An antibody against this site on the HPr domain-containing protein faces a mixed chemical problem. The surface combines β-strands, helices and a chain terminus, with hydrophobic side chains lying beside charged ones, so covering the former risks stripping water from the latter without offering a new partner. All structures and binding effects described here are computed, and none is measured.

Target sequence: MRNIVSFKFNPTKLKLNKFIDFYGYCAQWNQNIYVYGKNEAYKVHRLSELLSFILFSHDDECLIVIEGSGINETKEYITKHLSGVQSA

Starting antibody Fv: VH: QVQLQQSGPRLVRPSQTLSLTCAISGDSVSNRVTTWSWIRQSPSRGLEWLGRTLFPLLGHNDYAVSVKSRITVNPDTSRNQFTLQLNSVTPEDTALYYCARSSHEQVFDDEEDEEYWGQGTLVTVSS VL: QSALTQPASVSGSPGQSITISCTGTSSDIGGGNDVNWYQQHPDKAPKVLLYENEPYSSGVSSRFSGSKSGNTASLTISGLQAEDQADYHCSSWTRSGQVVFGGGTKLTVL

Here is the predicted structure of the unmutated complex.
């Protein structure tokens, strides 16, 4: 049963505008966003929560999980617009 | 390899709580890229999704609307298992119950997705 | 009352192609949501065949293919074999995030 996609990212390799645009994309499609650090996890209800997590994370590897309809299109969006945010 | 071993009663009386356990080997119930689900099957209703645990660290669960008022799915990290509780059962809850593990897709990762199901537990709700 | 409609049974002879339909609404299949197909042999748990018209794993035969148009998805089995005799289930998602299944189709290989 698939309606979920995720990707790893390194918060220290930020381009905030990429994550702002990504949030807007997911919100347009009514998708849920979840973020995982090493010992914590959040459901993202607002853009400010996503940006706060990214800006103040002490981890060098985090996970974003996206749940909802249109997941194949979301995979393509991530590949096209967010390549290079992965760890290392 | 991942294996799911189900346990629980085969007979439950109407109005009681149905409780089933799914023990996990070969993976952790806390795995951030997995979803742990309960599905049931009956001749009259076919396959019916009941609910899932998303991201056990968050305590986040999604439940089918038809059972949302009566269902709880609980992960247990110390025992590496997850449970189903269905309150106030009726004979319409008689079914073959399955637990399942699904991995969701990771972008930038070449790992193949795997879905595992438990062996099934037939539960009869009857006086 | 399954949310997705499948024929109760279909049959075919070895070597033939058969198609199993799965019809939903604009709130699931018709809304562009993914359609998955499961195979279930007697006394066994369902096994995933297709996610979004693609084989679930490298172990799934290329004889299984899927298509989707409007509110209807189809599973096609080409080169029918005796071991294909099983129940087949489709599933999708509603806009509210609910998982829905078809009522199942019994395939008989003559």
């Amino acid at each position: 049963m698939r309606n979920i996609v995720s990707f790893k990212f390194n918060p220290t390799k930020l381009k905030l505008n990429k994550f702002i645009d990504f949030y807007g994309y997911c919100a347009q499609w009514n998708q849920n966003i979840y973020v995982y650090g090493k010992n914590e996890a959040y459901k993202v209800h607002r853009l400010s929560e996503l940006l706060s997590f990214i800006l103040f994370s002490h981890d060098d590897e985090c996970l974003i999980v996206i749940e909802g309809s249109g997941i194949n299109e979301t995979k393509e969006y991530i590949t096209k617009h967010l390549s290079g945010v992965q760890s290392a | 390899q991942v294996q799911l071993q189900q346990s629980g009663p085969r007979l439950v009386r109407p109005s009681q709580t149905l409780s089933l356990t799914c023990a996990i080997s070969g993976d952790s119930v806390s795995n951030r890229v997995t979803t742990w689900s309960w599905i049931r099957q009956s001749p009259s209703r076919g396959l019916e999704w009941l609910g899932r645990t998303l991201f056990p660290l968050l305590g986040h669960n999604d439940y089918a609307v038809s059972v949302k008022s009566r269902i709880t799915v609980n992960p247990d990290t110390s025992r590496n298992q997850f449970t189903l509780q269905l309150n106030s059962v009726t004979p319409e809850d008689t079914a073959l119950y399955y637990c399942a593990r699904s991995s969701h897709e990771q972008v930038f990762d070449d790992e193949e997705d795997e879905e595992y199901w438990g062996q099934g537990t037939l539960v009869t709700v009857s006086s | 009352q399954s949310a997705l409609t499948q024929p109760a049974s279909v049959s075919g002879s070895p070597g033939q192609s058969i198609t199993i339909s799965c019809t939903g609404t604009s709130s699931d299949i018709g809304g562009g949501n993914d359609v998955n197909w499961y195979q279930q042999h007697p006394d066994k748990a369902p096994k995933v065949l297709l996610y979004e018209n693609e084989p679930y794993s490298s172990g799934v035969s290329s004889r299984f293919s899927g298509s989707k148009s409007g509110n209807t998805a189809s599973l096609t089995i080409s080169g029918l074999q005796a071991e294909d005799q099983a129940d087949y289930h489709c599933s999708s998602w509603t806009r509210s995030g609910q998982v829905v299944f078809g009522g199942g189709t019994k395939l008989t290989v003559l």

Binder residues carry the prefix HC (heavy chain) or LC (light chain), and unprefixed residues belong to the target. Numbering runs sequentially along each chain, without an antibody scheme. Each variant is compared with the parent sequence, the best design up to that point.

## HC V107I

The CDR-H3 edit HC V107I leaves the ranking about the same and is not kept. Valine pairs its backbone with that of S6 and rests against the helix residue I78. Isoleucine does both and also reaches V5 and K75, so the extra methyl group seems to fit without benefit.

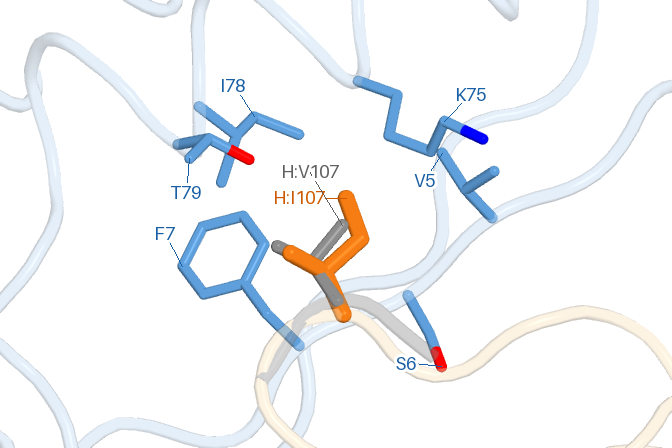
HC V107I beside S6, K75 and I78, with the old side chain gray, the new one orange and target residues blue. Each close-up shows one of several predicted models, with close polar atoms joined by dashes; the text counts only contacts that most of the models share.

## LC Y51V

With the framework edit LC Y51V, the variant ranks about level with the parent sequence, which stands. Tyrosine lies against R2, whereas valine makes no lasting contact. In this pose the ring appears dispensable.

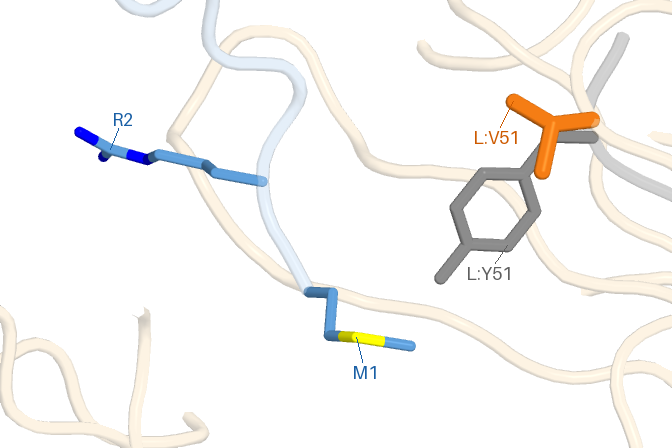
LC Y51V near M1 and R2.

## HC P56R and LC D34Y

Together, HC P56R and LC D34Y rank higher, and both are carried forward. In CDR-H2, arginine meets Y36 where proline had no steady partner. In CDR-L1, an aspartate that only grazed R2 and N72 becomes a tyrosine that covers G70 and hydrogen-bonds to E73 and, through the backbone, to S69. Replacing an acid near E73 with a hydrogen-bond donor is plausibly helpful, but the pose shifts and neither edit can be credited alone.

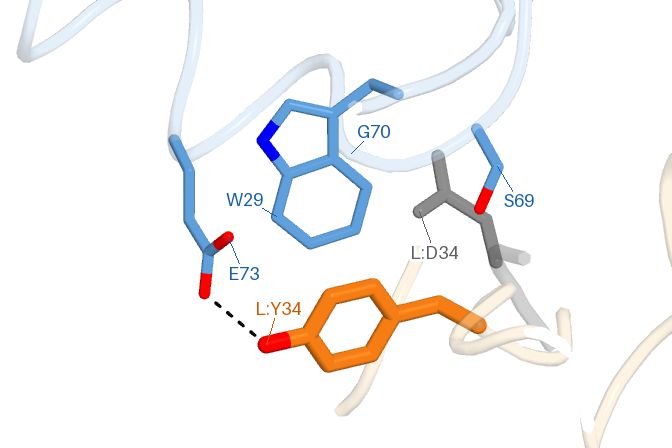
LC D34Y among W29, S69, G70 and E73, with the old binder laid onto the new pose.

## HC E115Y and LC W93N

The variant carrying HC E115Y and LC W93N ranks far lower. In the parent sequence, the CDR-H3 glutamate hydrogen-bonds to the backbone of M1 and R2, while the CDR-L3 tryptophan spans E67, G68 and S69. Losing a carboxylate and a broad ring may loosen both patches, but the variant cannot be placed reliably, so its contacts are unknown.

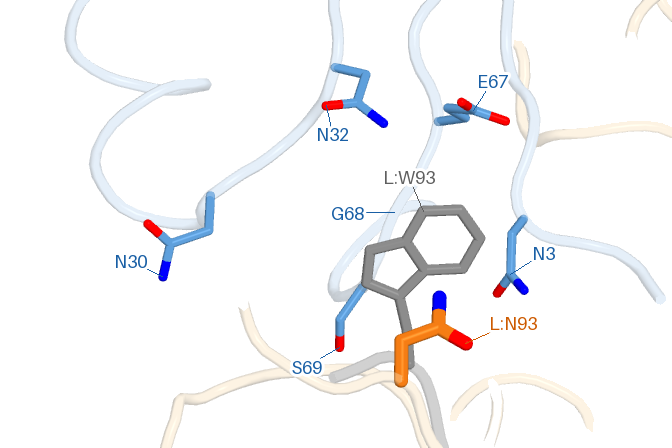
LC W93N near E67, G68 and S69, with the variant laid onto the earlier pose.

## HC T34M and HC E115M

Combining HC T34M with HC E115M also sends the design far lower. The CDR-H1 threonine only brushed I4, and neither methionine engages the target steadily, so the glutamate's bonds to the N-terminus are not replaced. Two steep falls now share the loss of HC E115, which implicates it without isolating it.

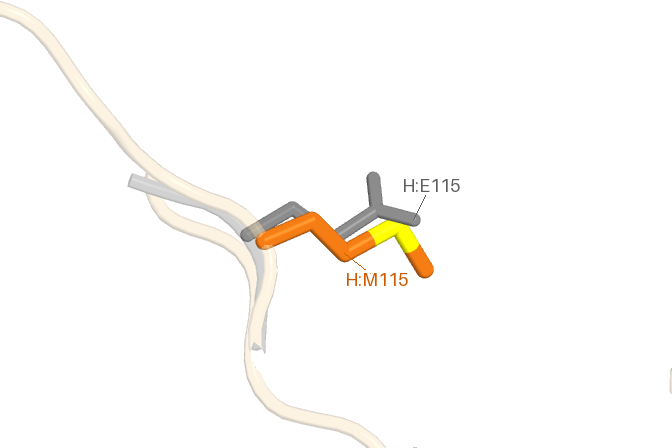
HC E115M, with the old binder laid onto the new pose and no target residue close enough to draw.

## LC Y51F and LC W93R

The pair LC Y51F and LC W93R ranks lower. Phenylalanine stays against R2 but lacks the hydrogen bonds to R2 and N72 that LC Y51 makes in the current pose. Arginine forms a salt bridge with E67 yet leaves G68 and S69, and LC Y34 loses its hydrogen bonds nearby. The new charge pair apparently cannot repay these losses.

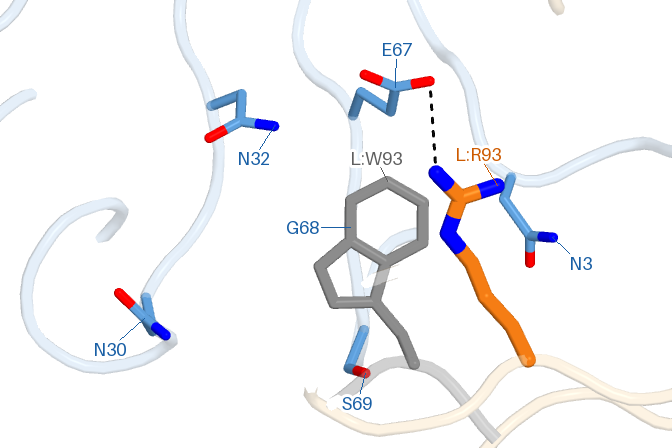
LC W93R near N3, E67, G68 and S69.

## HC T35V and HC R101G

Introducing HC T35V and HC R101G makes little difference to the rank, and neither is retained. Both original residues are marginal to the interface. Valine gains contact with M1 and glycine has no steady partner, while gains and losses elsewhere seem to cancel.

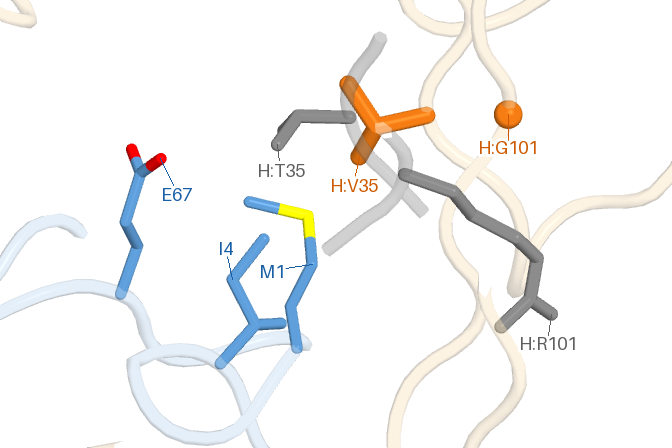
HC T35V and HC R101G near M1, I4 and E67.

## HC H104V

On its own, HC H104V in CDR-H3 lowers the rank. Histidine and valine both lie against the strand residue I4, so the local contact does not explain the result. The pose moves, however, and the salt bridge from HC R52 to E67 breaks, suggesting that histidine helps position the binder.

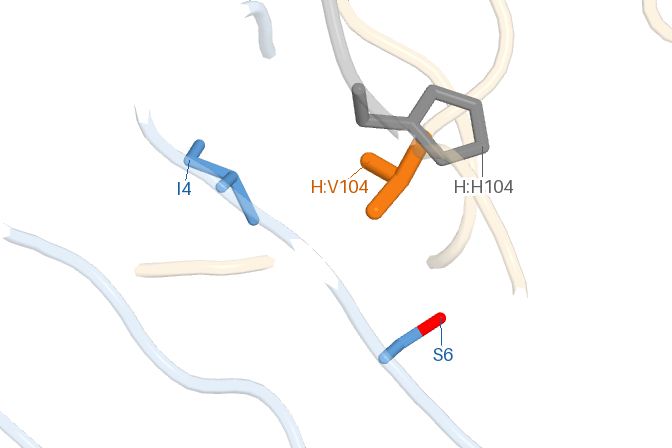
HC H104V beside I4 and S6.

## LC G32E and LC Y51F

With LC G32E and LC Y51F, the design ranks lower. The CDR-L1 glutamate, like the glycine before it, only skims the target. Phenylalanine sits against N3, I71 and N72 and keeps the backbone bond to N72, but the bond to R2 is again absent. The missing hydroxyl may matter in this pose, although valine was tolerated earlier and phenylalanine is never tested alone.

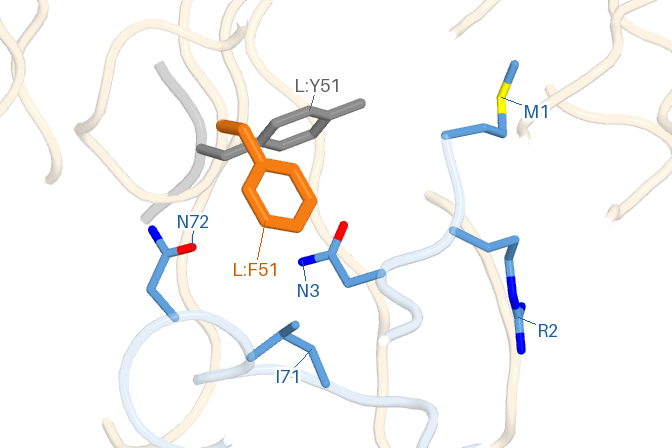
LC Y51F among R2, N3, I71 and N72.

## HC E105M and HC V107N

The CDR-H3 edits HC E105M and HC V107N place the variant far lower. The original residues pair with the backbone of I4 and S6 like an added β-strand, while glutamate bridges to K75 and valine meets I78. In the shifted pose, methionine scarcely reaches S6, asparagine lies against K8, and HC F108 leaves T79, L82 and Q86. A polar side chain may suit the hydrophobic spot at I78 poorly, though either edit could disturb the pairing.

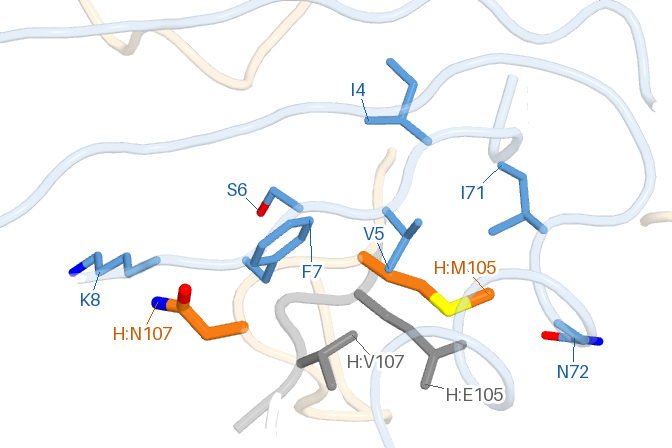
HC E105M and HC V107N along the target strand from I4 to K8.

## LC R95N and LC G97N

Two edits in CDR-L3, LC R95N and LC G97N, move the design higher and join the parent sequence. LC N95 remains at the fringe of N30, as arginine was, while LC N97 gains a hydrogen bond to N32 that glycine lacked. This pairing of neutral polar residues is the likeliest explanation, but removing the positive charge could also contribute.

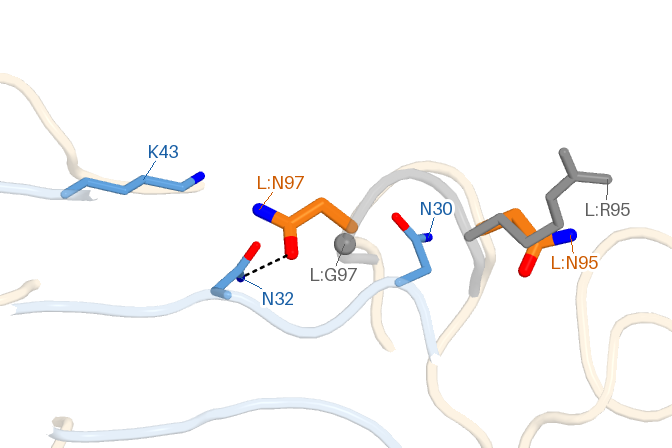
LC R95N and LC G97N near N30, N32 and K43.

## HC R32Y and HC R52Y

The variant with HC R32Y and HC R52Y ranks lower. HC Y32 keeps the contacts with Y36 but gives up L63. HC R52 had a hydrogen bond to Y34 and a salt bridge to E67, and its replacement hydrogen-bonds to R2 and E67 instead. A neutral hydroxyl is probably a poorer partner for that carboxylate.

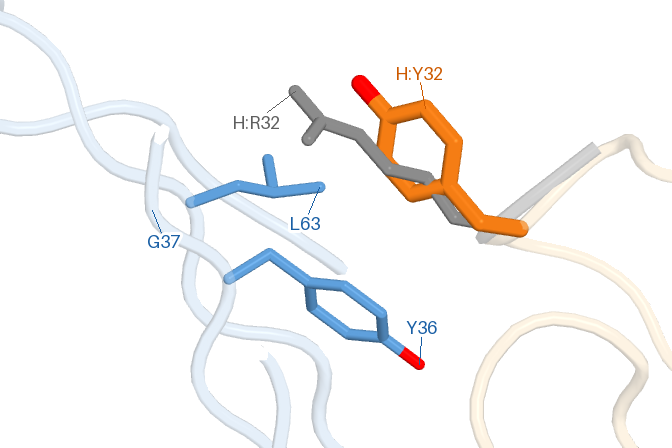
HC R32Y beside Y36, G37 and L63.

## HC R52S and HC Q106L

A lower rank also follows HC R52S with HC Q106L. Serine reaches neither Y34 nor E67. Glutamine hydrogen-bonded to S6 and lay against K8, whereas leucine, in a shifted pose, pairs with the S6 backbone and faces K75 and I78. The lost salt bridge to E67 is a suspect shared with the previous variant.

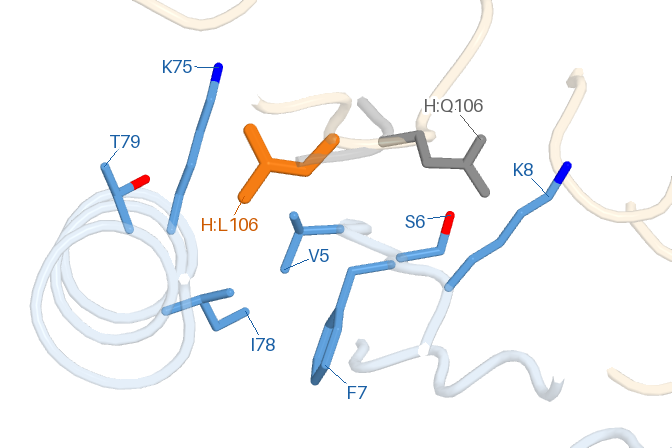
HC Q106L near S6, K8, K75 and I78.

## HC V107R

The single edit HC V107R ranks far lower. Valine pairs with S6 and nestles against K75 and I78, but the arginine variant yields no trustworthy pose. Since isoleucine was tolerated, the position probably needs a compact hydrophobic group, and a long cation beside K75 would fit badly.

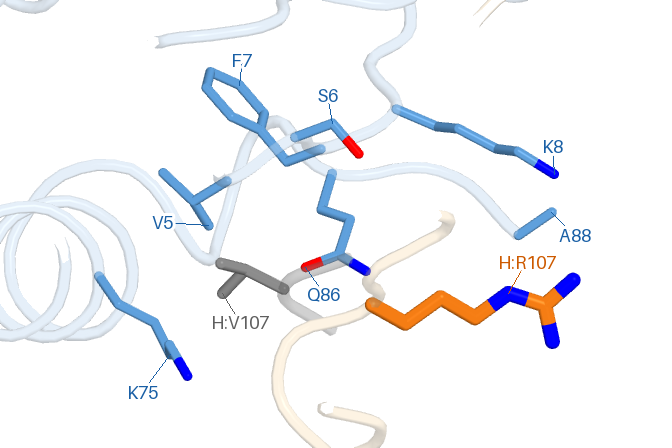
HC V107R near S6, F7, K8 and K75.

## HC E105I and LC Y34D

Pairing HC E105I with the reversion LC Y34D gives roughly the same rank, so the parent sequence stays. Isoleucine loses the salt bridge to K75 but preserves the backbone pairing and adds contacts with R2, V5 and I71. Aspartate trades tyrosine's bonds to S69 and E73 for bonds to the backbone of G70, I71 and N72. Each site may accept either chemistry, or one edit may offset the other.

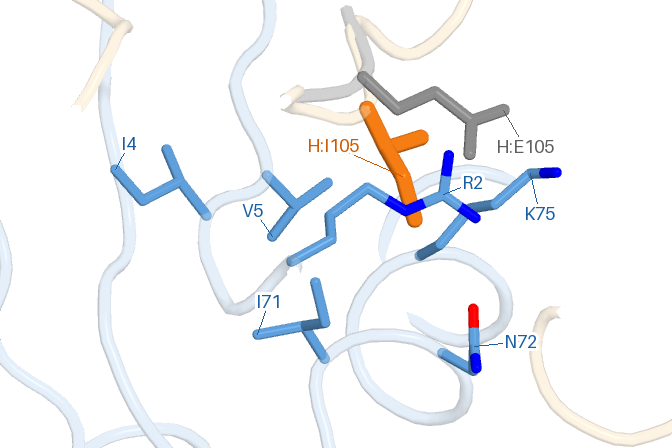
HC E105I among R2, V5, I71 and K75.

## HC Q106Y

With HC Q106Y alone, the variant ranks higher, and the edit is kept. Tyrosine gives up glutamine's hydrogen bond to S6 but lies against both K8 and L63. Nearby, HC V33 settles on Y36 and V65 as HC R32 loses its packing. The ring plausibly helps by covering the lysine's aliphatic stem and the leucine together.

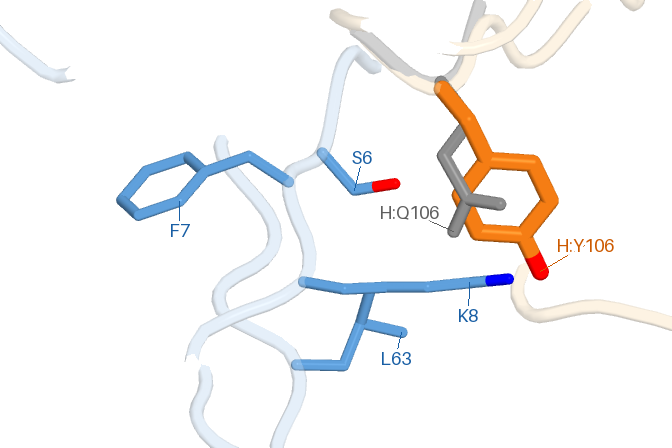
HC Q106Y beside S6, K8 and L63.

## What the target asks of a binder

The best design overall is this last variant, which carries HC P56R, HC Q106Y, LC D34Y, LC R95N and LC G97N. It ranks far higher than the starting Fv, and its interface is predicted with moderate confidence.

Final sequence: VH: QVQLQQSGPRLVRPSQTLSLTCAISGDSVSNRVTTWSWIRQSPSRGLEWLGRTLFRLLGHNDYAVSVKSRITVNPDTSRNQFTLQLNSVTPEDTALYYCARSSHEYVFDDEEDEEYWGQGTLVTVSS VL: QSALTQPASVSGSPGQSITISCTGTSSDIGGGNYVNWYQQHPDKAPKVLLYENEPYSSGVSSRFSGSKSGNTASLTISGLQAEDQADYHCSSWTNSNQVVFGGGTKLTVL

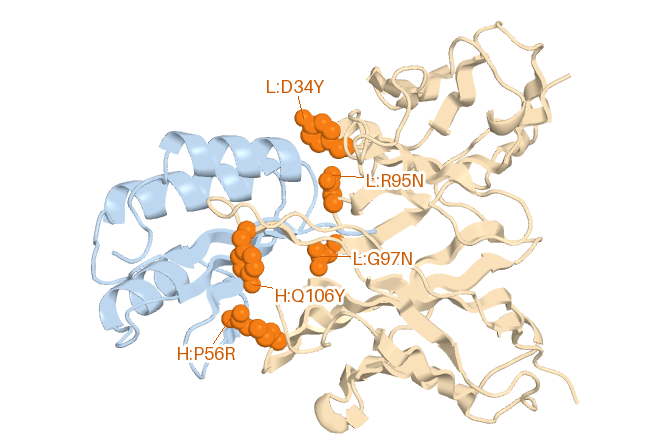
The whole final complex, with the target pale blue, the binder pale orange and side chains that differ from the start as orange spheres.

The predictions favor a CDR-H3 that pairs with the target strand at I4 and S6 through the backbones of HC E105 and HC V107. Around this pairing they favor histidine at HC 104, tyrosine at HC 106 over K8 and L63, and a compact hydrophobic residue at HC 107 against I78. HC F108 covers F7 and the surface from I78 to Q86, although no edit tests it.

Evidence elsewhere comes mostly from paired edits and is less certain. It supports arginine at HC 52 opposite E67, glutamate at HC 115 by the N-terminus, tryptophan at LC 93 over E67 and G68, and asparagine at LC 97 beside N32. Hydrogen-bonding residues at LC 34 and perhaps LC 51 also appear suitable.

The changes to avoid, by these predictions, are a long charged side chain at HC 107, edits that undo the strand pairing, and replacements that leave E67 or the N-terminus without its established partner.